The binder covered an exposed β-strand of a DUF3467 domain-containing protein, along with the largely hydrophobic surface and the loop beside it. It was a minibinder of 82 residues, built from strands and helices. Binding was never measured; the structures and effects described here are all computed predictions.

Target sequence: MAQQNLPEVESTTPQPQDPNAISIELSEDIAEGEYANLAMIAHSNSEFVIDFIRLMPGLPKAKVKSRIILTPEHAKRLVAALNENIERFEQANGAIKEQPNDGPLYPMGFGGKIGEA

Starting binder: SIVVRKGGMTLRLVGDDLRINLRDGEWRVTLFFDLSGFSRNRDIIEVFQRVIEILQDNGPRSQDAADAVAALRNLIERLRAQ

This is the structural model for those sequences.
């Protein structure tokens, strides 16, 4: 088996700026990311909205940390892409959230439904 | 595991996974919350109170949102009785 050398170091010719290229910038504020433990997902006929929210004990209000608006087609593609990435993770690391077999193992029952408050 | 259904609202709590589905006009809304970081009843109660605030503060109040709030308040009362 041949071992690859380090990446090529040289490029004596700068890559020309493509006047049609789209530049992507990740500002420092965004690059730090946001921890979120609540998602609110909503849709209408024309758009999907995903809000990522962090709830912490002791804080007086929850704040939306990020709001993403997607077309229905893009939302569908995002779900597929995320699922693909999760499958790769599970192939490498084992199943996510393996639960012990020591409690209710089926969907919530139909006979124990709780009525309105 | 707890499931509450009323009209277009469904609240489902399975293990640490809280999920609420509801309708608000033409909007269809799902809230998903991971309770795995909260072990004490008082902390879980505080989370439910904050979800209630989100449901009441983030737009027009639909019947489904009101039903979800009522369901969460019932769960809070059950936790307090423990």
């Amino acid at each position: 088996m041949a071992q690859q050398n380090l990446p090529e170091v040289e490029s004596t010719t700068p890559q020309p700026q493509d006047p049609n290229a789209i530049s992507i910038e990740l500002s420092e504020d965004i690059a730090e990311g946001e921890y979120a433990n609540l998602a609110m997902i909503a849709h209408s006929n024309s758009e999907f909205v995903i809000d990522f929210i962090r709830l912490m004990p002791g804080l007086p209000k929850a704040k939306v940390k990020s709001r993403i608006i997607l077309t229905p087609e893009h939302a569908k593609r995002l779900v597929a892409a995320l699922n693909e990435n999760i499958e790769r993770f599970e192939q490498a690391n084992g199943a996510i959230k393996e639960q012990p077999n020591d409690g209710p193992l089926y969907p919530m029952g139909f006979g124990g439904k709780i009525g309105e408050a | 595991s707890i499931v509450v259904r009323k009209g277009g609202m469904t609240l489902r709590l399975v293990g640490d996974d809280l999920r609420i589905n509801l309708r608000d006009g033409e909007w269809r809304v799902t809230l998903f919350f991971d309770l795995s970081g909260f072990s004490r009843n008082r902390d879980i109660i505080e989370v439910f109170q904050r979800v209630i605030e989100i449901l009441q503060d983030n737009g027009p109040r639909s019947q489904d949102a009101a039903d979800a709030v009522a369901a969460l308040r019932n769960l809070i009362e059950r936790l307090r009785a423990q």

At the start, the binder's fourth strand paired with the target strand, with backbone hydrogen bonds running from binder R28, T30, F32 and D34 to target H43, I41, A39 and N37, respectively. The alternating binder residues W27, V29, L31 and F33 lay against a surface that included target L38, M40, A42, V49 and L55. The binder's first helix ran past the target loop around P57. Each trial was made on the best design so far, the parent, and compared with it.

When R5->D was introduced into the starting design, predicted binding held steady. Neither side chain made a lasting contact with the target from this position on the binder's first strand, which probably explains why reversing the charge mattered so little. The binder did shift, and its I2 and R78 left target I114. The parent was kept.

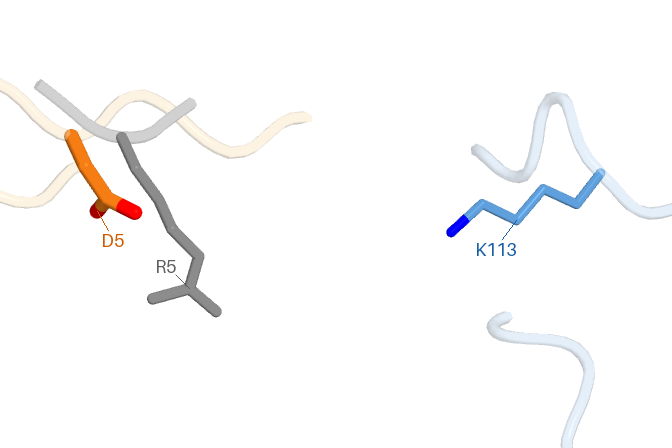
The R5->D site, with the old side chain in gray, the new one in orange and target K113 in blue. Here and below, any dashes link polar atoms that lie close in one sampled model; the text follows the consensus of the predictions, so the two can differ.

With E26->D, the modelled complex stayed about as strong as before. Binder E26, in the loop leading into the fourth strand, had rested on target S44; aspartate, one methylene shorter, only grazed target H43 and S44. The binder moved and its I2 and R78 again lost target I114, suggesting that those contacts contributed little. The mutation was not retained.

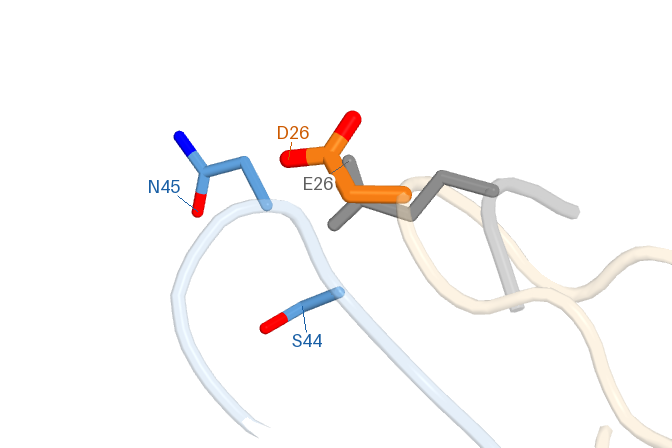
E26->D, shown with target S44 and N45.

T30->Y appeared to impair predicted binding. Binder T30 sat in the middle of the paired strand, hydrogen-bonded through its backbone to target I41, and with tyrosine there the binder could no longer be placed reliably. Threonine is small and β-branched, well suited to a strand, and a large ring may have crowded the pairing, though there was no dependable structure to show it. Threonine stayed.

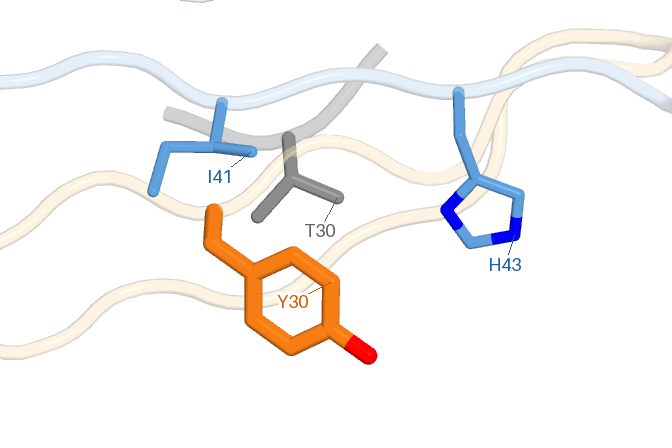
T30->Y, shown with target I41 and H43.

Following V3->S, the complex showed essentially unchanged binding in the prediction. This exchanged a hydrophobic side chain for a small polar one on the binder's first strand, but neither engaged the target consistently. Elsewhere, binder I54 lost its contact with target A62 at no evident cost, and the parent remained as it was.

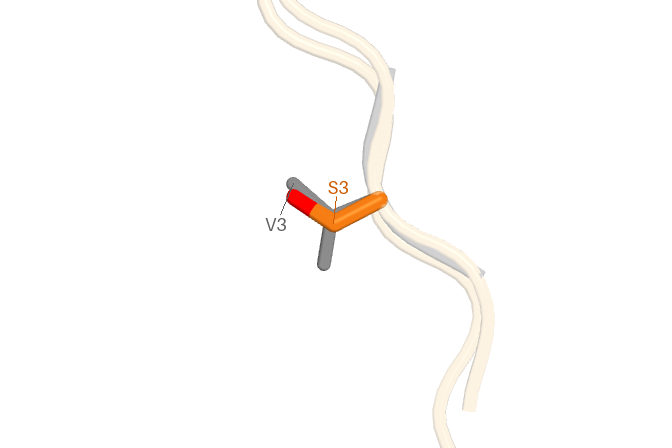
V3->S, with the old binder superposed on the new pose and no target residue near enough to draw.

When R50->F was introduced, computed binding stayed level with the parent's. From the binder's first helix, arginine had leaned on target L55 and hydrogen-bonded to the backbone of target L59. Phenylalanine gave up that bond and settled among target L38, I53, L55 and A62. As the pose adjusted, binder V47 reached target L55, while binder I2, E46 and I54 lost their packing against target I114, P57 and I53, respectively. Gains and losses may simply have cancelled, and the mutation was set aside.

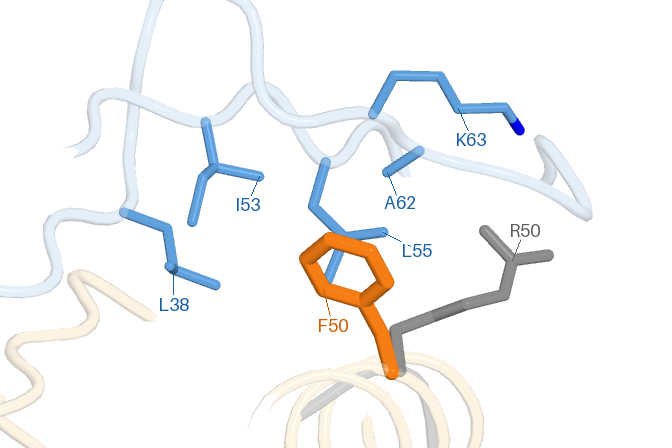
R50->F with target L38, I53, L55, A62 and K63, the old binder superposed on the new pose.

With R28->E, the predicted complex held together as before. Glutamate preserved both the backbone hydrogen bond and the packing that arginine had made with target H43, and only the contact between binder R78 and target I114 was lost. Charge seemed unimportant at this end of the paired strand. The parent was unchanged.

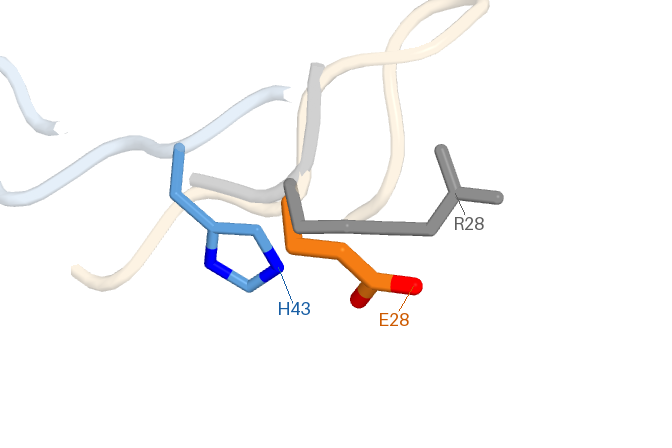
R28->E, shown with target H43.

D43->F appeared to weaken binding in the model. Binder D43, on the first helix, had only brushed target P57, yet the variant had no well-defined position on the target. Aromatic rings often stack well on proline, but nothing indicated that here, and so light an original contact does not explain the decline. Aspartate was kept.

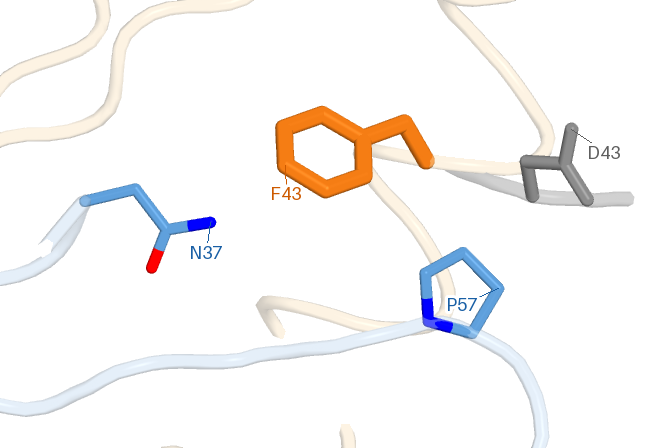
D43->F with target N37 and P57, the variant superposed on the earlier design's pose.

Following E53->D, predicted binding was about the same. Shortening this acidic side chain on the binder's first helix removed a glancing contact with target P60, and a shift in pose took binder I2 and R78 off target I114. The position seemed peripheral, and the mutation was not carried forward.

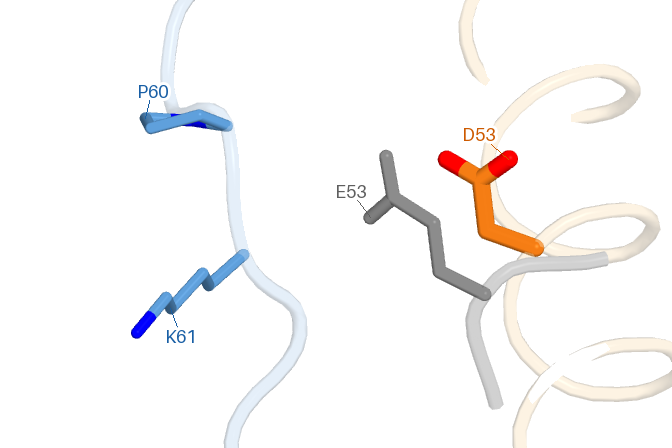
E53->D, shown with target P60 and K61.

When R50->Q was introduced, predicted binding improved. Glutamine lost arginine's packing against target L55, but kept the hydrogen bond to the backbone of target L59 and added one to that of M56. Binder V47 also came to rest on target L55, M56 and P57. An amide can both donate and accept hydrogen bonds, which suits an exposed loop backbone. Phenylalanine had also let binder V47 reach target L55 without any benefit, so the advantage probably lay in these bonds and a closer fit to the loop. This variant became the parent.

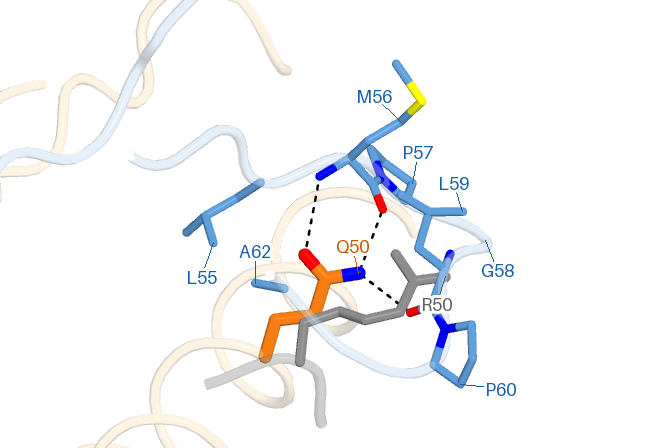
R50->Q, shown with target L55 through P60 and A62.

Owing to F33->L + G59->F, the modelled complex strengthened. On the paired strand, leucine touched the same target residues as phenylalanine had: N37, L38 and L55. In a binder loop, G59 had made no stable contact, whereas the new phenylalanine lay against target M40, and methionine is a good partner for an aromatic ring. Binder V47 lost target M56. The added packing, a better fit of leucine, or both could have been responsible, since neither mutation was tried alone. Both passed into the new parent.

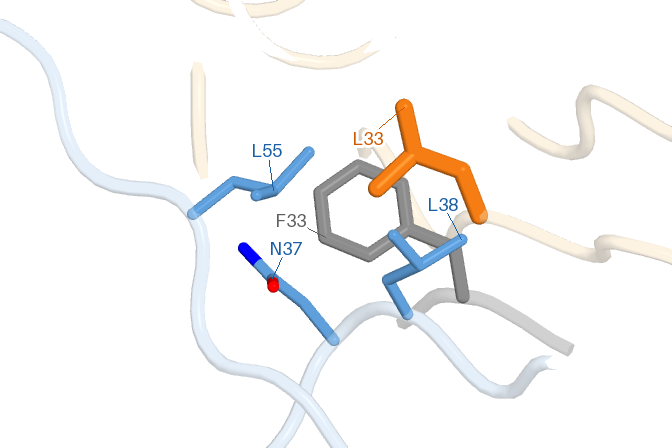
F33->L, one of the paired mutations, shown with target N37, L38 and L55.

R28->P appeared to impair computed binding. Proline still touched target H43, but the backbone hydrogen bond was gone, the binder shifted, and its W27 lost target E47. Proline has no amide hydrogen to donate and fits poorly in a strand. Since glutamate had been tolerated here, the likely cause was damage to the backbone pairing. The parent was retained.

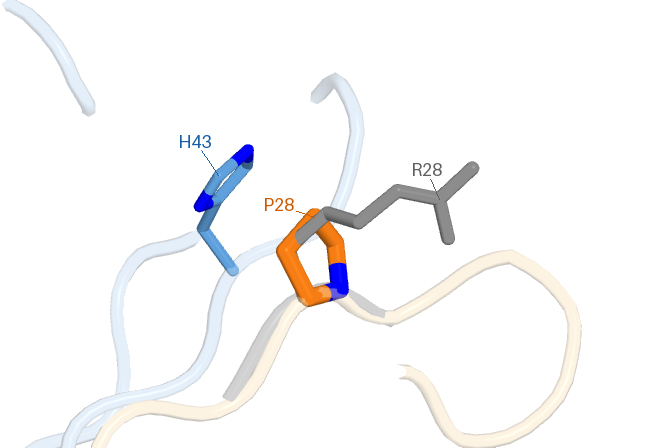
R28->P with target H43, the old binder superposed on the new pose.

Following E46->N, the complex showed no real change in predicted binding. From the binder's first helix, asparagine did what glutamate had done, lying against target P57 and hydrogen-bonding to the backbone of target G58. A shorter, neutral polar group was apparently sufficient but no better, so glutamate stayed.

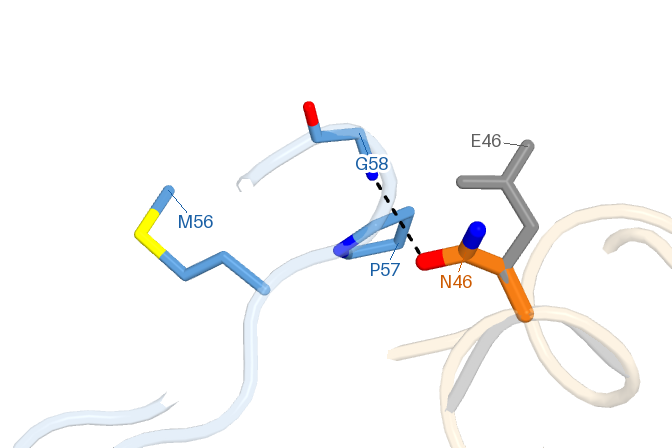
E46->N with target M56, P57 and G58, the old binder superposed on the new pose.

When E26->R was introduced, modelled binding held steady. In this parent, binder E26 only skimmed target H43 and S44, and the longer arginine made fuller contact with S44. With aspartate also tolerated earlier, this loop position seemed indifferent to both length and the sign of its charge. The mutation was left out.

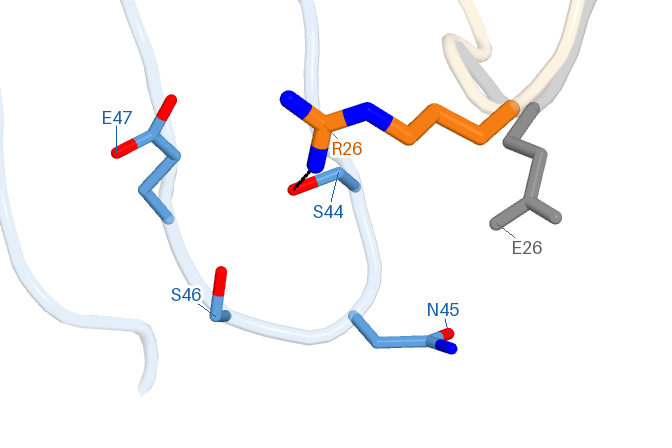
E26->R, shown with target S44, N45, S46 and E47.

With E53->R, the complex kept its predicted strength. Binder E53 had no persistent contact in this parent, while arginine just reached target L59 and P60; elsewhere, binder D17 picked up target Q99. These additions at the rim were presumably too marginal to matter, and the parent stood.

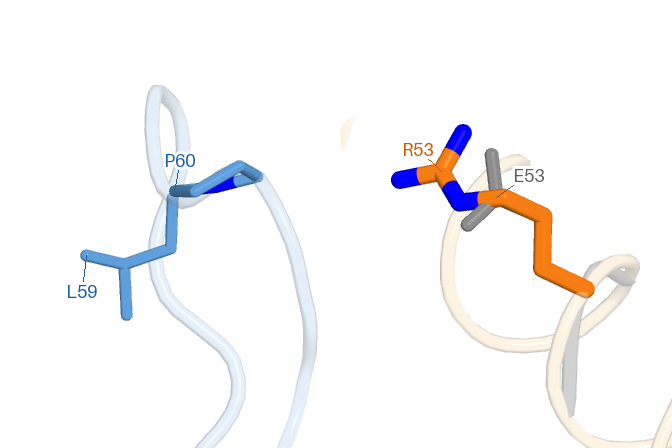
E53->R with target L59 and P60, the old binder superposed on the new pose.

F32->A appeared to improve predicted binding. In the parent, binder F32 had lain across target A39 and I41 as well as forming its backbone hydrogen bond with A39. Alanine kept that bond and gave up the packing, so the contacts alone do not explain the gain. One possibility is that the ring was awkward to accommodate and the strands paired more comfortably without it. This variant became the parent.

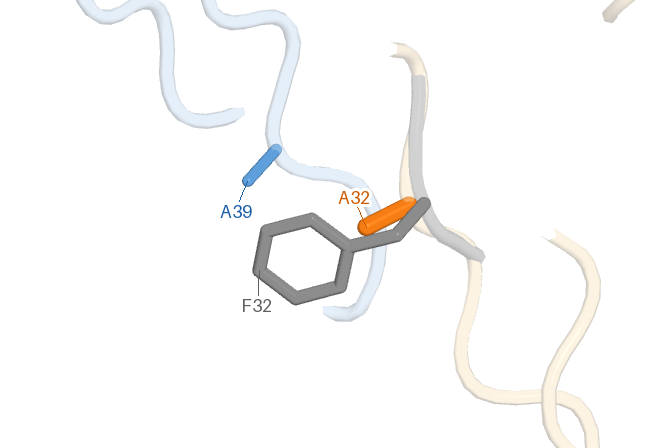
F32->A with target A39, the old binder superposed on the new pose.

Following T30->W, the complex showed poorer binding in the prediction. The backbone hydrogen bond to target I41 survived, but the indole gained no packing, and binder R12 lost a contact it had by then formed with target L105. Together with the tyrosine result, this suggested that large aromatics fit badly at binder position 30, on the same face of the strand as position 32. Threonine was again kept.

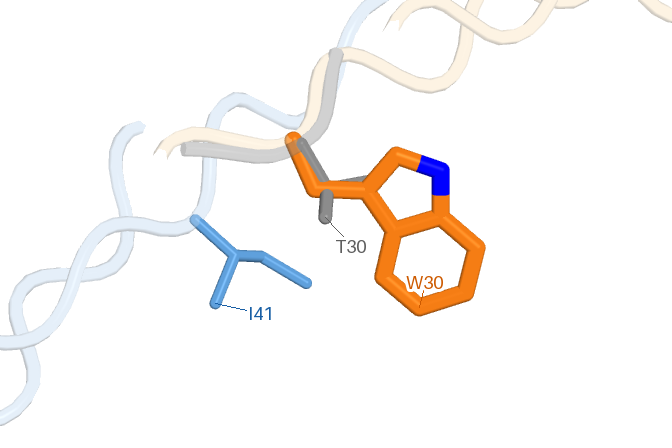
T30->W, shown with target I41.

When R28->Q was introduced, computed binding remained about the same. Glutamine maintained the backbone bond and the packing with target H43, although the binder moved and its I2 and R12 lost target I114 and L105, respectively. As with glutamate, intact strand pairing seemed to be enough. The parent did not change.

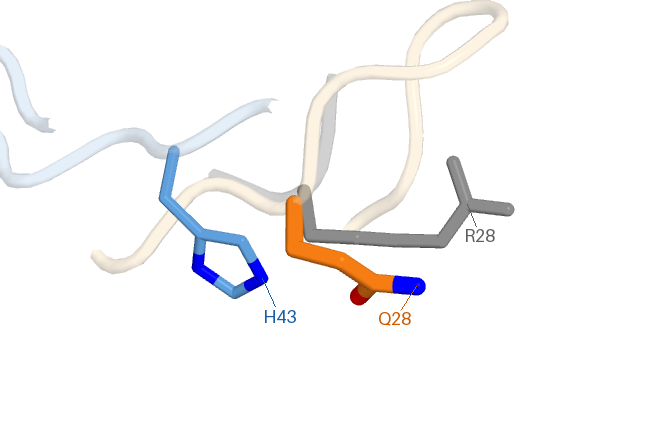
R28->Q, shown with target H43.

With D57->S, the modelled complex was about as stable as before. Binder D57, late in the first helix, had made only slight contact with target K61, and serine made no lasting contact at all. The pose shifted, separating binder R12 from target L105. Any attraction between the aspartate and the lysine probably counted for little, as is common for exposed charge pairs. Serine was not adopted.

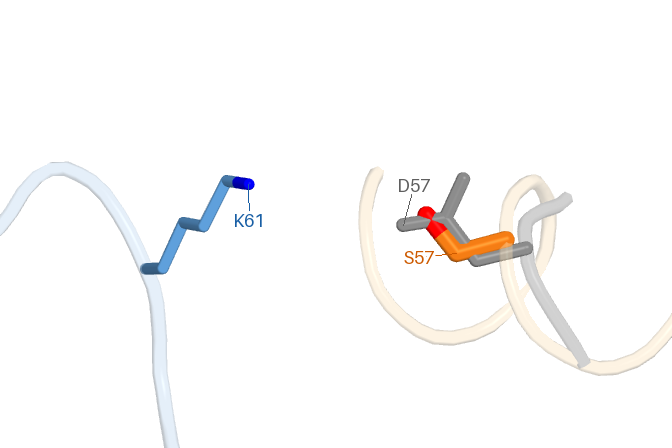
D57->S, shown with target K61.

T10->F appeared to have no effect on predicted binding. On the binder's second strand, threonine had grazed target L105, and phenylalanine, despite its larger hydrophobic surface, found no steady partner. The binder shifted, its I2 and R12 leaving target I114 and L105, again without an evident penalty. The parent was kept.

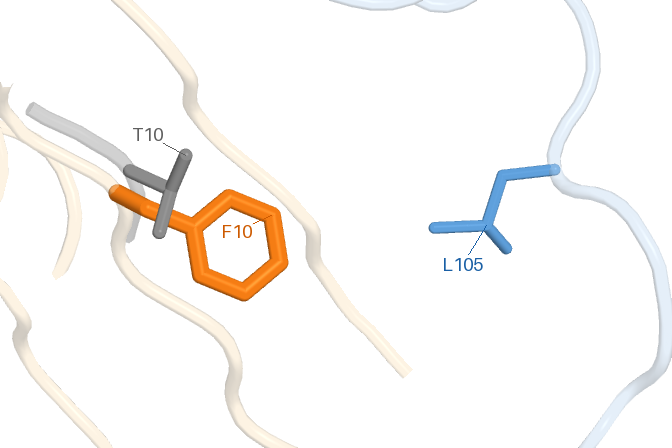
T10->F, shown with target L105.

The best design overall carried F32->A + F33->L + R50->Q + G59->F. It was predicted to bind far better than the start, and its interface was modelled with confidence.

Final binder: SIVVRKGGMTLRLVGDDLRINLRDGEWRVTLALDLSGFSRNRDIIEVFQQVIEILQDNFPRSQDAADAVAALRNLIERLRAQ

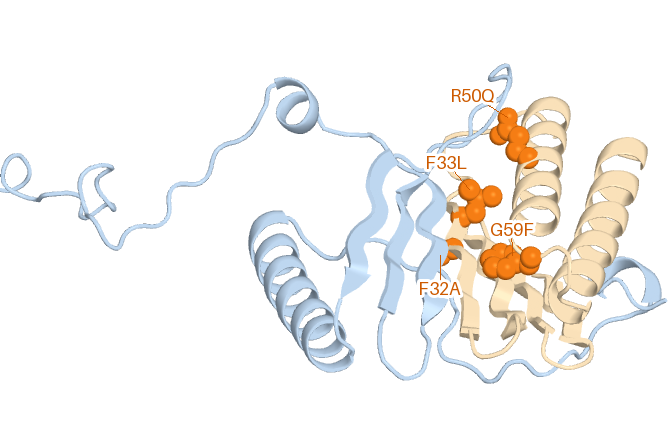
The whole final complex, with the target in pale blue, the binder in pale orange and the side chains that differ from the start as orange spheres.

Against this target, the predictions favored a binder strand paired with target N37 through H43, using the backbone of binder positions 28, 30, 32 and 34. Position 28 accepted arginine, glutamate or glutamine, while the middle of the strand did best with small side chains, threonine at 30 and alanine at 32. On the opposite face, binder W27, V29, L31 and L33 covered the hydrophobic surface around target L38, M40 and A42, with binder F59 also reaching M40. The first three were never varied, and L33 and F59 were favored only as a pair.

Along the binder's first helix, the predictions favored glutamine at 50, bonded to the backbone of the target loop, with V47 against target L55 and P57 and a polar residue at 46 reaching target G58. The things to avoid were proline at binder position 28, large aromatics at 30 and 32, and phenylalanine in place of binder D43. The mutations tried at binder positions 3, 5, 10, 26, 53 and 57 made little predicted difference, even when they reversed a charge.